Q: How does a small helical protein grip a surface made largely of strands, where aromatic and aliphatic side chains lie among charges and exposed backbone? That is the problem posed by this site on a HicB-like antitoxin domain-containing protein.

The target sequence is: MSDVTYYVALPFLTDEDGSPVAGAAEECQTAAAALRRAEVMSHGAGHTGAVAFSRSGDPMTGEFGDAKLLRSFGNVPKDLGTL

The starting minibinder, 71 residues long, is: SERERRIRAFRAMFAAMDILGSRKMRLKAARRILSEGDARLMLRFFEEARRAGKSPERVAREFYRAWARRQ

Predicted complex (target, then binder):
Amino acid sequence: MSDVTYYVALPFLTDEDGSPVAGAAEECQTAAAALRRAEVMSHGAGHTGAVAFSRSGDPMTGEFGDAKLLRSFGNVPKDLGTL
Amino acid sequence: SERERRIRAFRAMFAAMDILGSRKMRLKAARRILSEGDARLMLRFFEEARRAGKSPERVAREFYRAWARRQ
């Protein structure tokens, strides 16, 4: 069976200390939708940036690869995990 | 359906937790959509899924069942 891919847009905000914190993640149907959504999120009130990423894996075995960055918008943490 | 929409939202949050670098960031992200208690529960499910090698789809469905009982 083929891999399954999830597409996600994740916004970021700044806390009181100036450190990045993540907002609510949204699943998207395609890479293009995730890119559009993350761009819109990066301009949202209170948001400093956003990322669009994907993860792929075999749902039958449960083996999933690392997240793959599609693109970042605005200010996002430089130390995101598998990016 | 509403159930499936919520499971997809939880799956997105579990996938996001993998790229977030700290427990603090993971908890704060979950708190954006859940109560403090439910967010801590989601974090426990994430930590167990990481140890057990569970997919985001599987852990999201398991979390949904536990979360729904608390509502």

A: It has to cover the greasy groups while leaving the polar ones a partner or access to water. All structures and outcomes here are inferred from computed models of the complex, not measured. Each round makes a mutation in the binder and compares it with the baseline, the best design so far.

Q: Met13, in the binder's first helix, rests against target Ala24 and Ala25. Is p.Met13Gln an upgrade or a downgrade?

A: A predicted upgrade, and it becomes the baseline. Gln13 only brushes target Gly23 and Ala25, and binder Arg32 loses contact with that glycine. The contacts don't explain the gain, though an amide may suit this loop's exposed backbone.

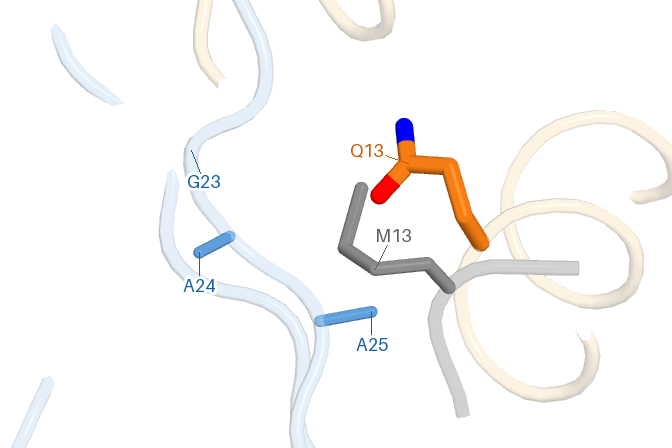
The site of p.Met13Gln, with the old side chain gray, the new one orange, and target Gly23, Ala24 and Ala25 blue. Here and below, any dashes link polar atoms that lie close in one sampled model; the text goes by what most predictions agree on, which may be fewer bonds.

Q: Binder Asp18, in the same helix, forms a salt bridge with target Arg55. What's the verdict on p.Asp18Glu?

A: Unfavourable, with weaker predicted binding, so aspartate stays. Glutamate makes the same bridge, but its longer, more flexible chain may cost more to hold in place.

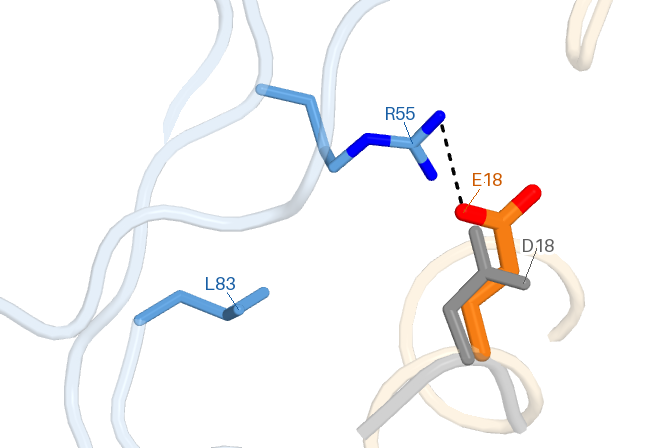
The p.Asp18Glu mutation beside target Arg55 and Leu83.

Q: Gly21, in the binder loop after that helix, grazes target Asp79. Does p.Gly21Tyr improve complementarity?

A: No, modelled binding worsens, and the baseline stands. The ring lies against target Asp79 and Leu80, so added contact is not enough. Perhaps the loop accommodates such bulk poorly.

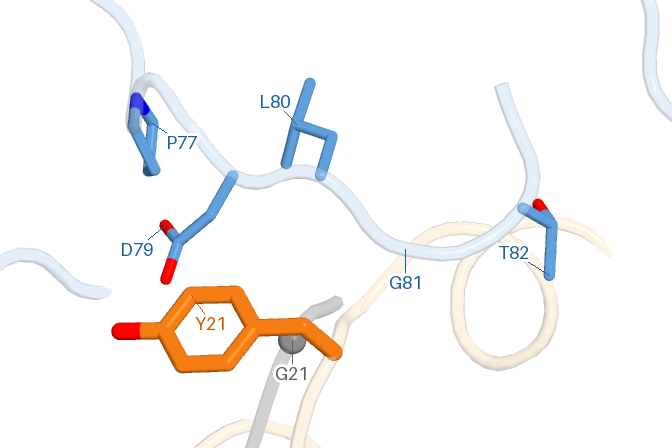
The p.Gly21Tyr mutation with target Asp79, Leu80 and Gly81.

Q: Back to Asp18 and its bridge to target Arg55. After p.Asp18Met, how well does this binder bind?

A: Far less well, the prediction says. Methionine touches target Arg55 and Phe64 but cannot pair with a charge. Binder Ser55, Pro56 and Glu57 also lose contacts with target Gly62, Arg55 and Phe64 respectively, which probably compounds the missing bridge.

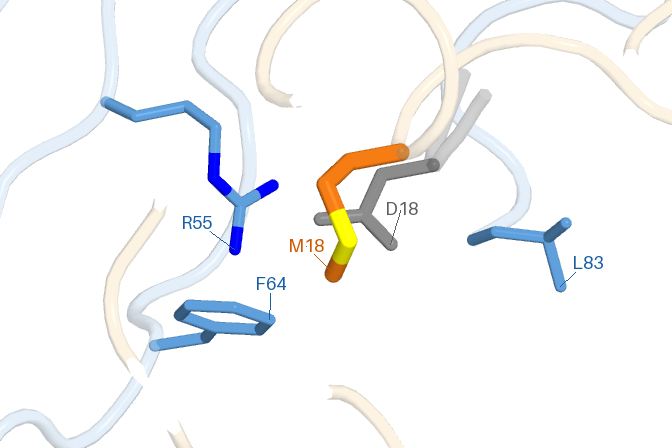
The p.Asp18Met mutation near target Arg55, Phe64 and Leu83.

Q: The binder's loop residue Leu20 nestles against target Phe12 and Ala22. Does p.Leu20Asn help or hurt?

A: It hurts predicted binding badly, so leucine stays. Asparagine hardly reaches either residue, and the backbone hydrogen bond between binder Ile19 and target Gly81 disappears. Leucine probably both covers a hydrophobic patch and positions the neighbouring backbone.

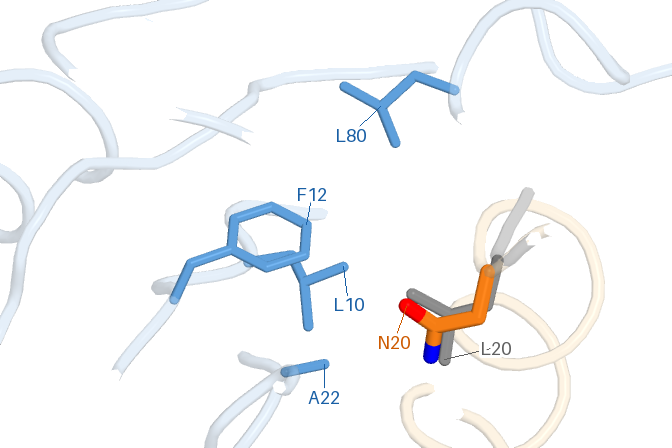
The p.Leu20Asn mutation among target Leu10, Phe12, Ala22 and Leu80.

Q: What's p.Asp18Phe, putting a ring in place of target Arg55's salt-bridge partner, likely to do to binding?

A: It is expected to diminish it, and is dropped. Phe18 finds no lasting contact. Binder Met25 and Arg32 pick up target Phe12 and Gly23 respectively, but apparently that cannot replace the charge pair.

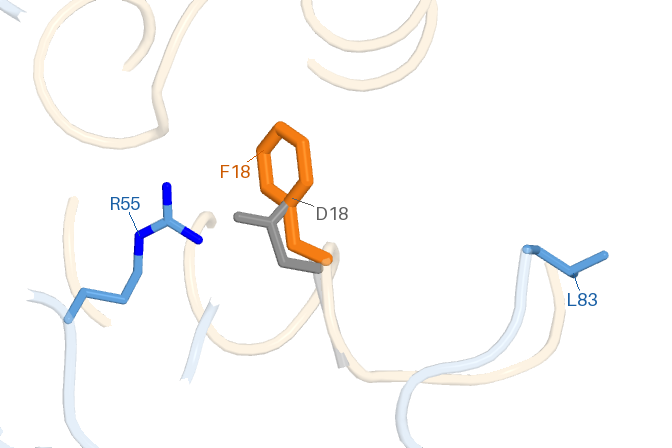
The p.Asp18Phe mutation with target Arg55 and Leu83.

Q: Binder Gln13 only skims target Gly23 and Ala25. Is p.Gln13Leu an upgrade or a downgrade?

A: A large computed downgrade, so glutamine remains. Leucine makes no steady contact, and the binder loses its Arg11 contact with target Tyr6, its Ala15 contact with target Phe53 and its Ser55 hydrogen bond to target Gly62. A branched, nonpolar group here may shift how the helix sits.

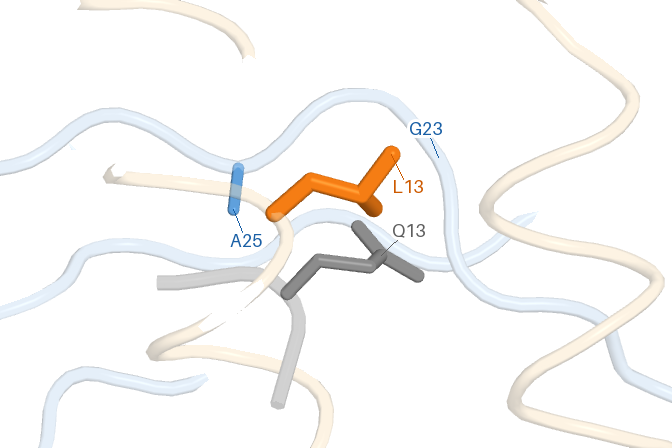
The p.Gln13Leu mutation beside target Gly23 and Ala25.

Q: Arg32, in the binder's second helix, leans on target Leu13. What's the verdict on p.Arg32Ser?

A: Favourable: predicted binding improves, and serine joins the baseline. It sits against target Gly23, whose backbone now hydrogen-bonds with binder Gln13. Binder Ala12 gains target Glu26 and Glu27, although binder Ser55 loses its bond to target Gly62. A smaller side chain plausibly lets the target loop settle closer.

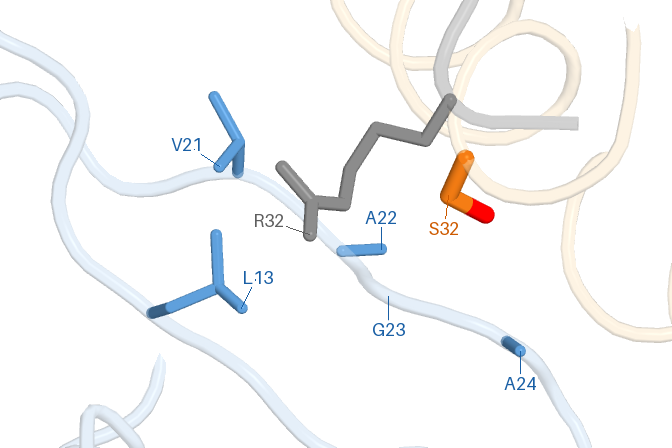
The p.Arg32Ser mutation with target Leu13, Ala22 and Gly23.

Q: Binder Gly21 now lightly touches target Asp79 and Gly81. Does p.Gly21Pro improve complementarity?

A: Yes, modelled binding improves, and proline is carried forward. It rests on target Asp79, while binder Met25 gains target Phe12 and Val21. Since tyrosine also reaches that aspartate yet fares worse, the benefit may come from proline's compact ring stiffening the loop.

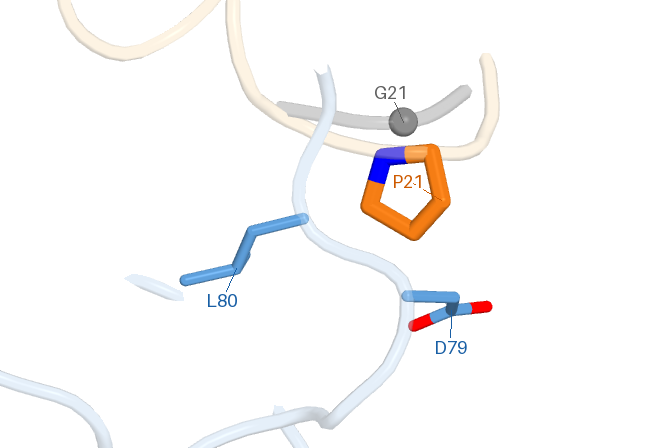
The p.Gly21Pro mutation next to target Asp79 and Leu80.

Q: Ala16, in the binder's first helix, sits against target Leu10. After p.Ala16Leu, how well does this binder bind?

A: It is predicted to bind far less well, so alanine stays. The binder can no longer be placed reliably, leaving no new contacts to describe. Most likely the helix lies too close to the target here to admit leucine.

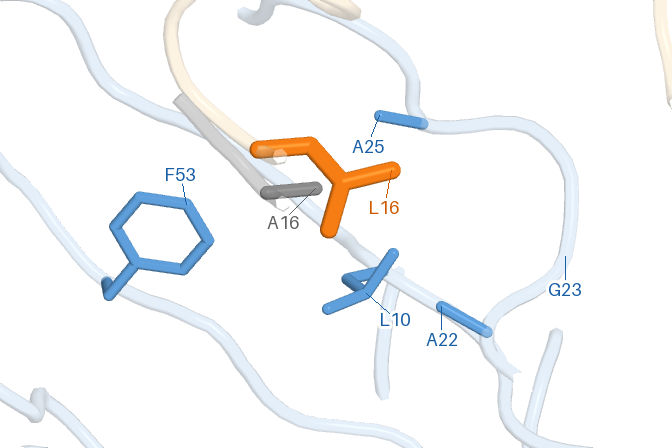
The p.Ala16Leu mutation with target Leu10, Ala22, Ala25 and Phe53.

Q: Lys24, in the binder's second helix, just reaches target Asp17. Does p.Lys24Glu help or hurt?

A: Neither, by the prediction, and the baseline keeps lysine. Glutamate has no stable partner, and binder Met25 slips off target Phe12 and Val21. Tolerating a charge reversal suggests that this position is peripheral.

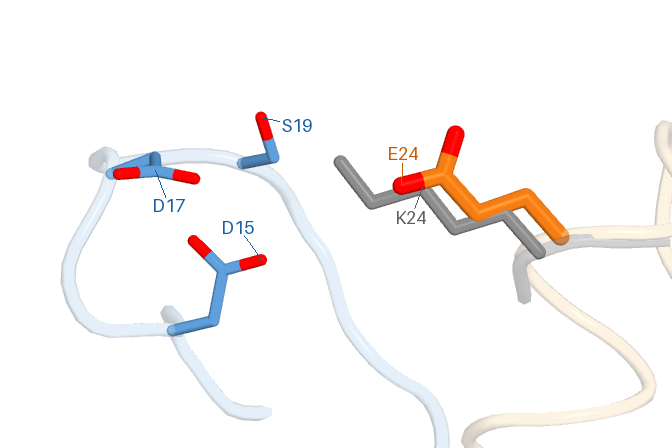
The p.Lys24Glu mutation near target Asp15, Asp17 and Ser19.

Q: Next door, binder Met25 lies on target Phe12 and Val21. What's p.Met25Tyr likely to do?

A: Diminish binding, according to the model, so methionine is kept. Tyrosine contacts target Pro20 and Pro77 instead. Its rigid ring may fit this space less well than a flexible chain does.

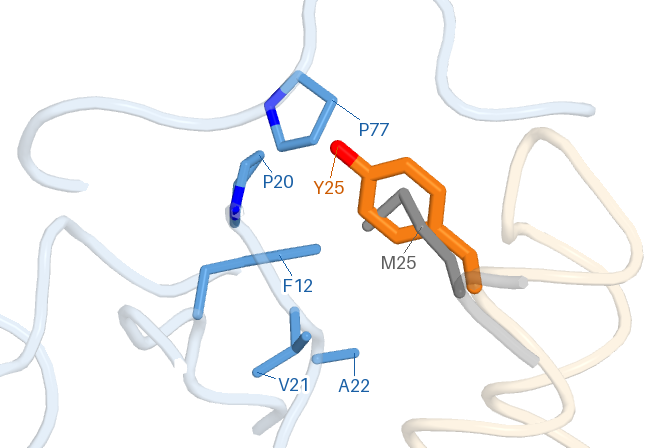
The p.Met25Tyr mutation among target Phe12, Pro20, Val21 and Pro77.

Q: Ala15, in the binder's first helix, touches target Phe53. Is p.Ala15Leu an upgrade or a downgrade?

A: A predicted upgrade, and the new baseline. Leucine spans target Tyr6, Val8, Phe53 and Arg55, probably filling a largely hydrophobic space that alanine leaves open. Binder Ser32 gains a hydrogen bond to the backbone of target Ala22, and binder Pro56 meets target Tyr6, though binder Met25 leaves target Phe12 and Val21.

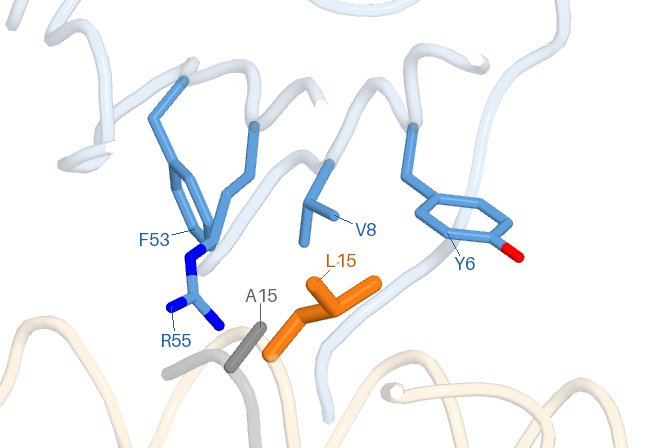
The p.Ala15Leu mutation with target Tyr6, Val8, Phe53 and Arg55.

Q: Glu57, in the binder's fourth helix, makes glancing contact with target Tyr6. What's the verdict on p.Glu57Asp?

A: Neutral. Computed binding is about unchanged, and glutamate stays. The shorter acid grazes the same ring, so little seems to depend on its reach.

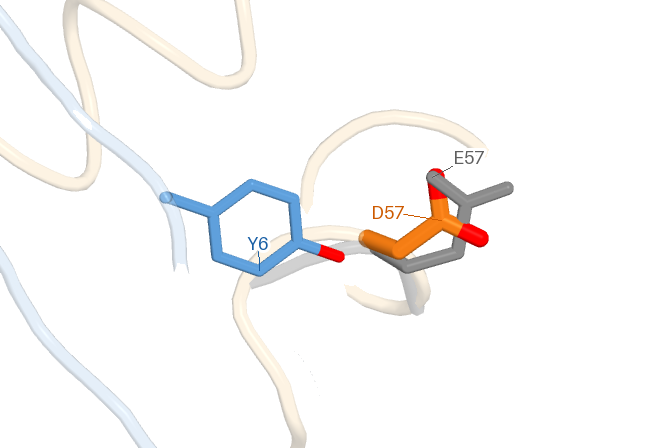
The p.Glu57Asp mutation beside target Tyr6.

Q: Gly53, in a binder loop, brushes target Thr61 and Gly62. Does p.Gly53Ser improve complementarity?

A: No, predicted binding is much the same, so this round leaves the baseline alone. Serine keeps those faint contacts, and its hydroxyl apparently adds nothing useful.

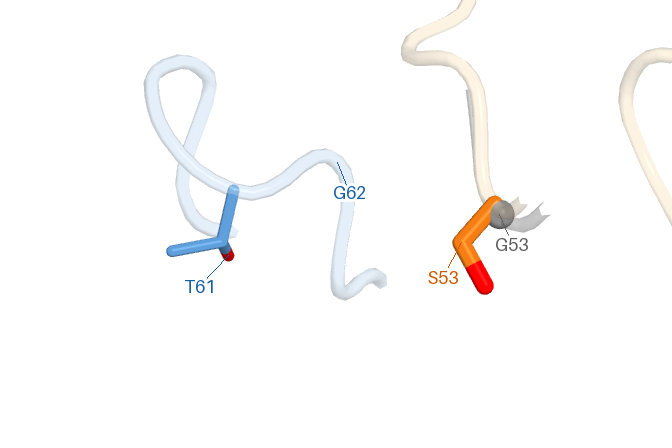
The p.Gly53Ser mutation near target Thr61 and Gly62.

Q: Binder Gln13 now hydrogen-bonds to the backbone of target Gly23 and Ala25. After p.Gln13Asn, how well does this binder bind?

A: Less well in the model, so glutamine is retained. Asparagine merely grazes target Ala25, and binder Ser32 loses its bond to target Ala22, although binder Met25 regains target Phe12 and Val21. One carbon shorter, the amide probably cannot reach the backbone.

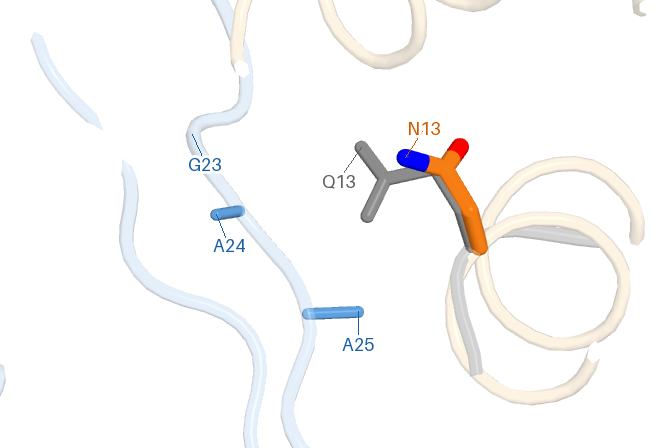
The p.Gln13Asn mutation with target Gly23, Ala24 and Ala25.

Q: Arg11, in the binder's first helix, lies against target Tyr6 and forms a salt bridge with target Glu27. What's p.Arg11Leu likely to do to binding?

A: Next to nothing is expected, and arginine stays. Leucine keeps the tyrosine contact, while binder Arg8 takes up a bridge to target Glu27, which may offset the loss.

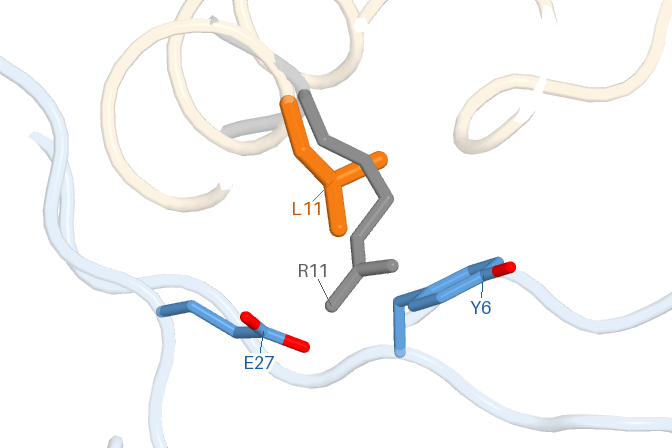
The p.Arg11Leu mutation beside target Tyr6 and Glu27.

Q: Which design ranks best overall?

A: The one carrying p.Met13Gln + p.Ala15Leu + p.Gly21Pro + p.Arg32Ser. It is predicted to bind far better than the start, with a confidently modelled interface.

Its sequence is: SERERRIRAFRAQFLAMDILPSRKMRLKAARSILSEGDARLMLRFFEEARRAGKSPERVAREFYRAWARRQ

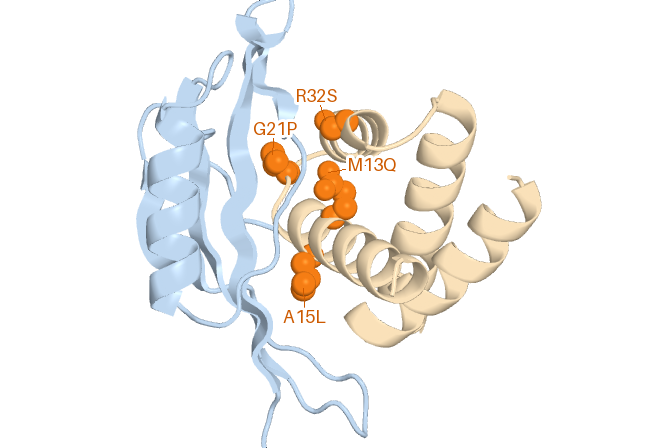
The whole final complex, with the target pale blue, the binder pale orange and the side chains that differ from the start as orange spheres.

Q: So what does this target want from a binder?

A: The predictions favour a hydrophobic centre sized to the target's strands. On the binder, that means Leu15 over target Tyr6, Val8 and Phe53, a small Ala16 against target Leu10, and Leu20 on target Phe12 and Ala22. Binder Ile19, never varied, adds contact with target Phe53 and a backbone bond to target Gly81.

Around that centre, they favour polar side chains of matching length: binder Asp18 for target Arg55, and binder Gln13 and Ser32 for the target backbone from Ala22 to Ala25. Proline suits binder position 21, while the substitutions tried at 11, 24, 53 and 57 make little difference.

They disfavour extra bulk at binder position 16, a polar residue like asparagine at 20, tyrosine at 21 or 25, a nonpolar or shorter side chain at 13, and lengthening or removing the acid at 18.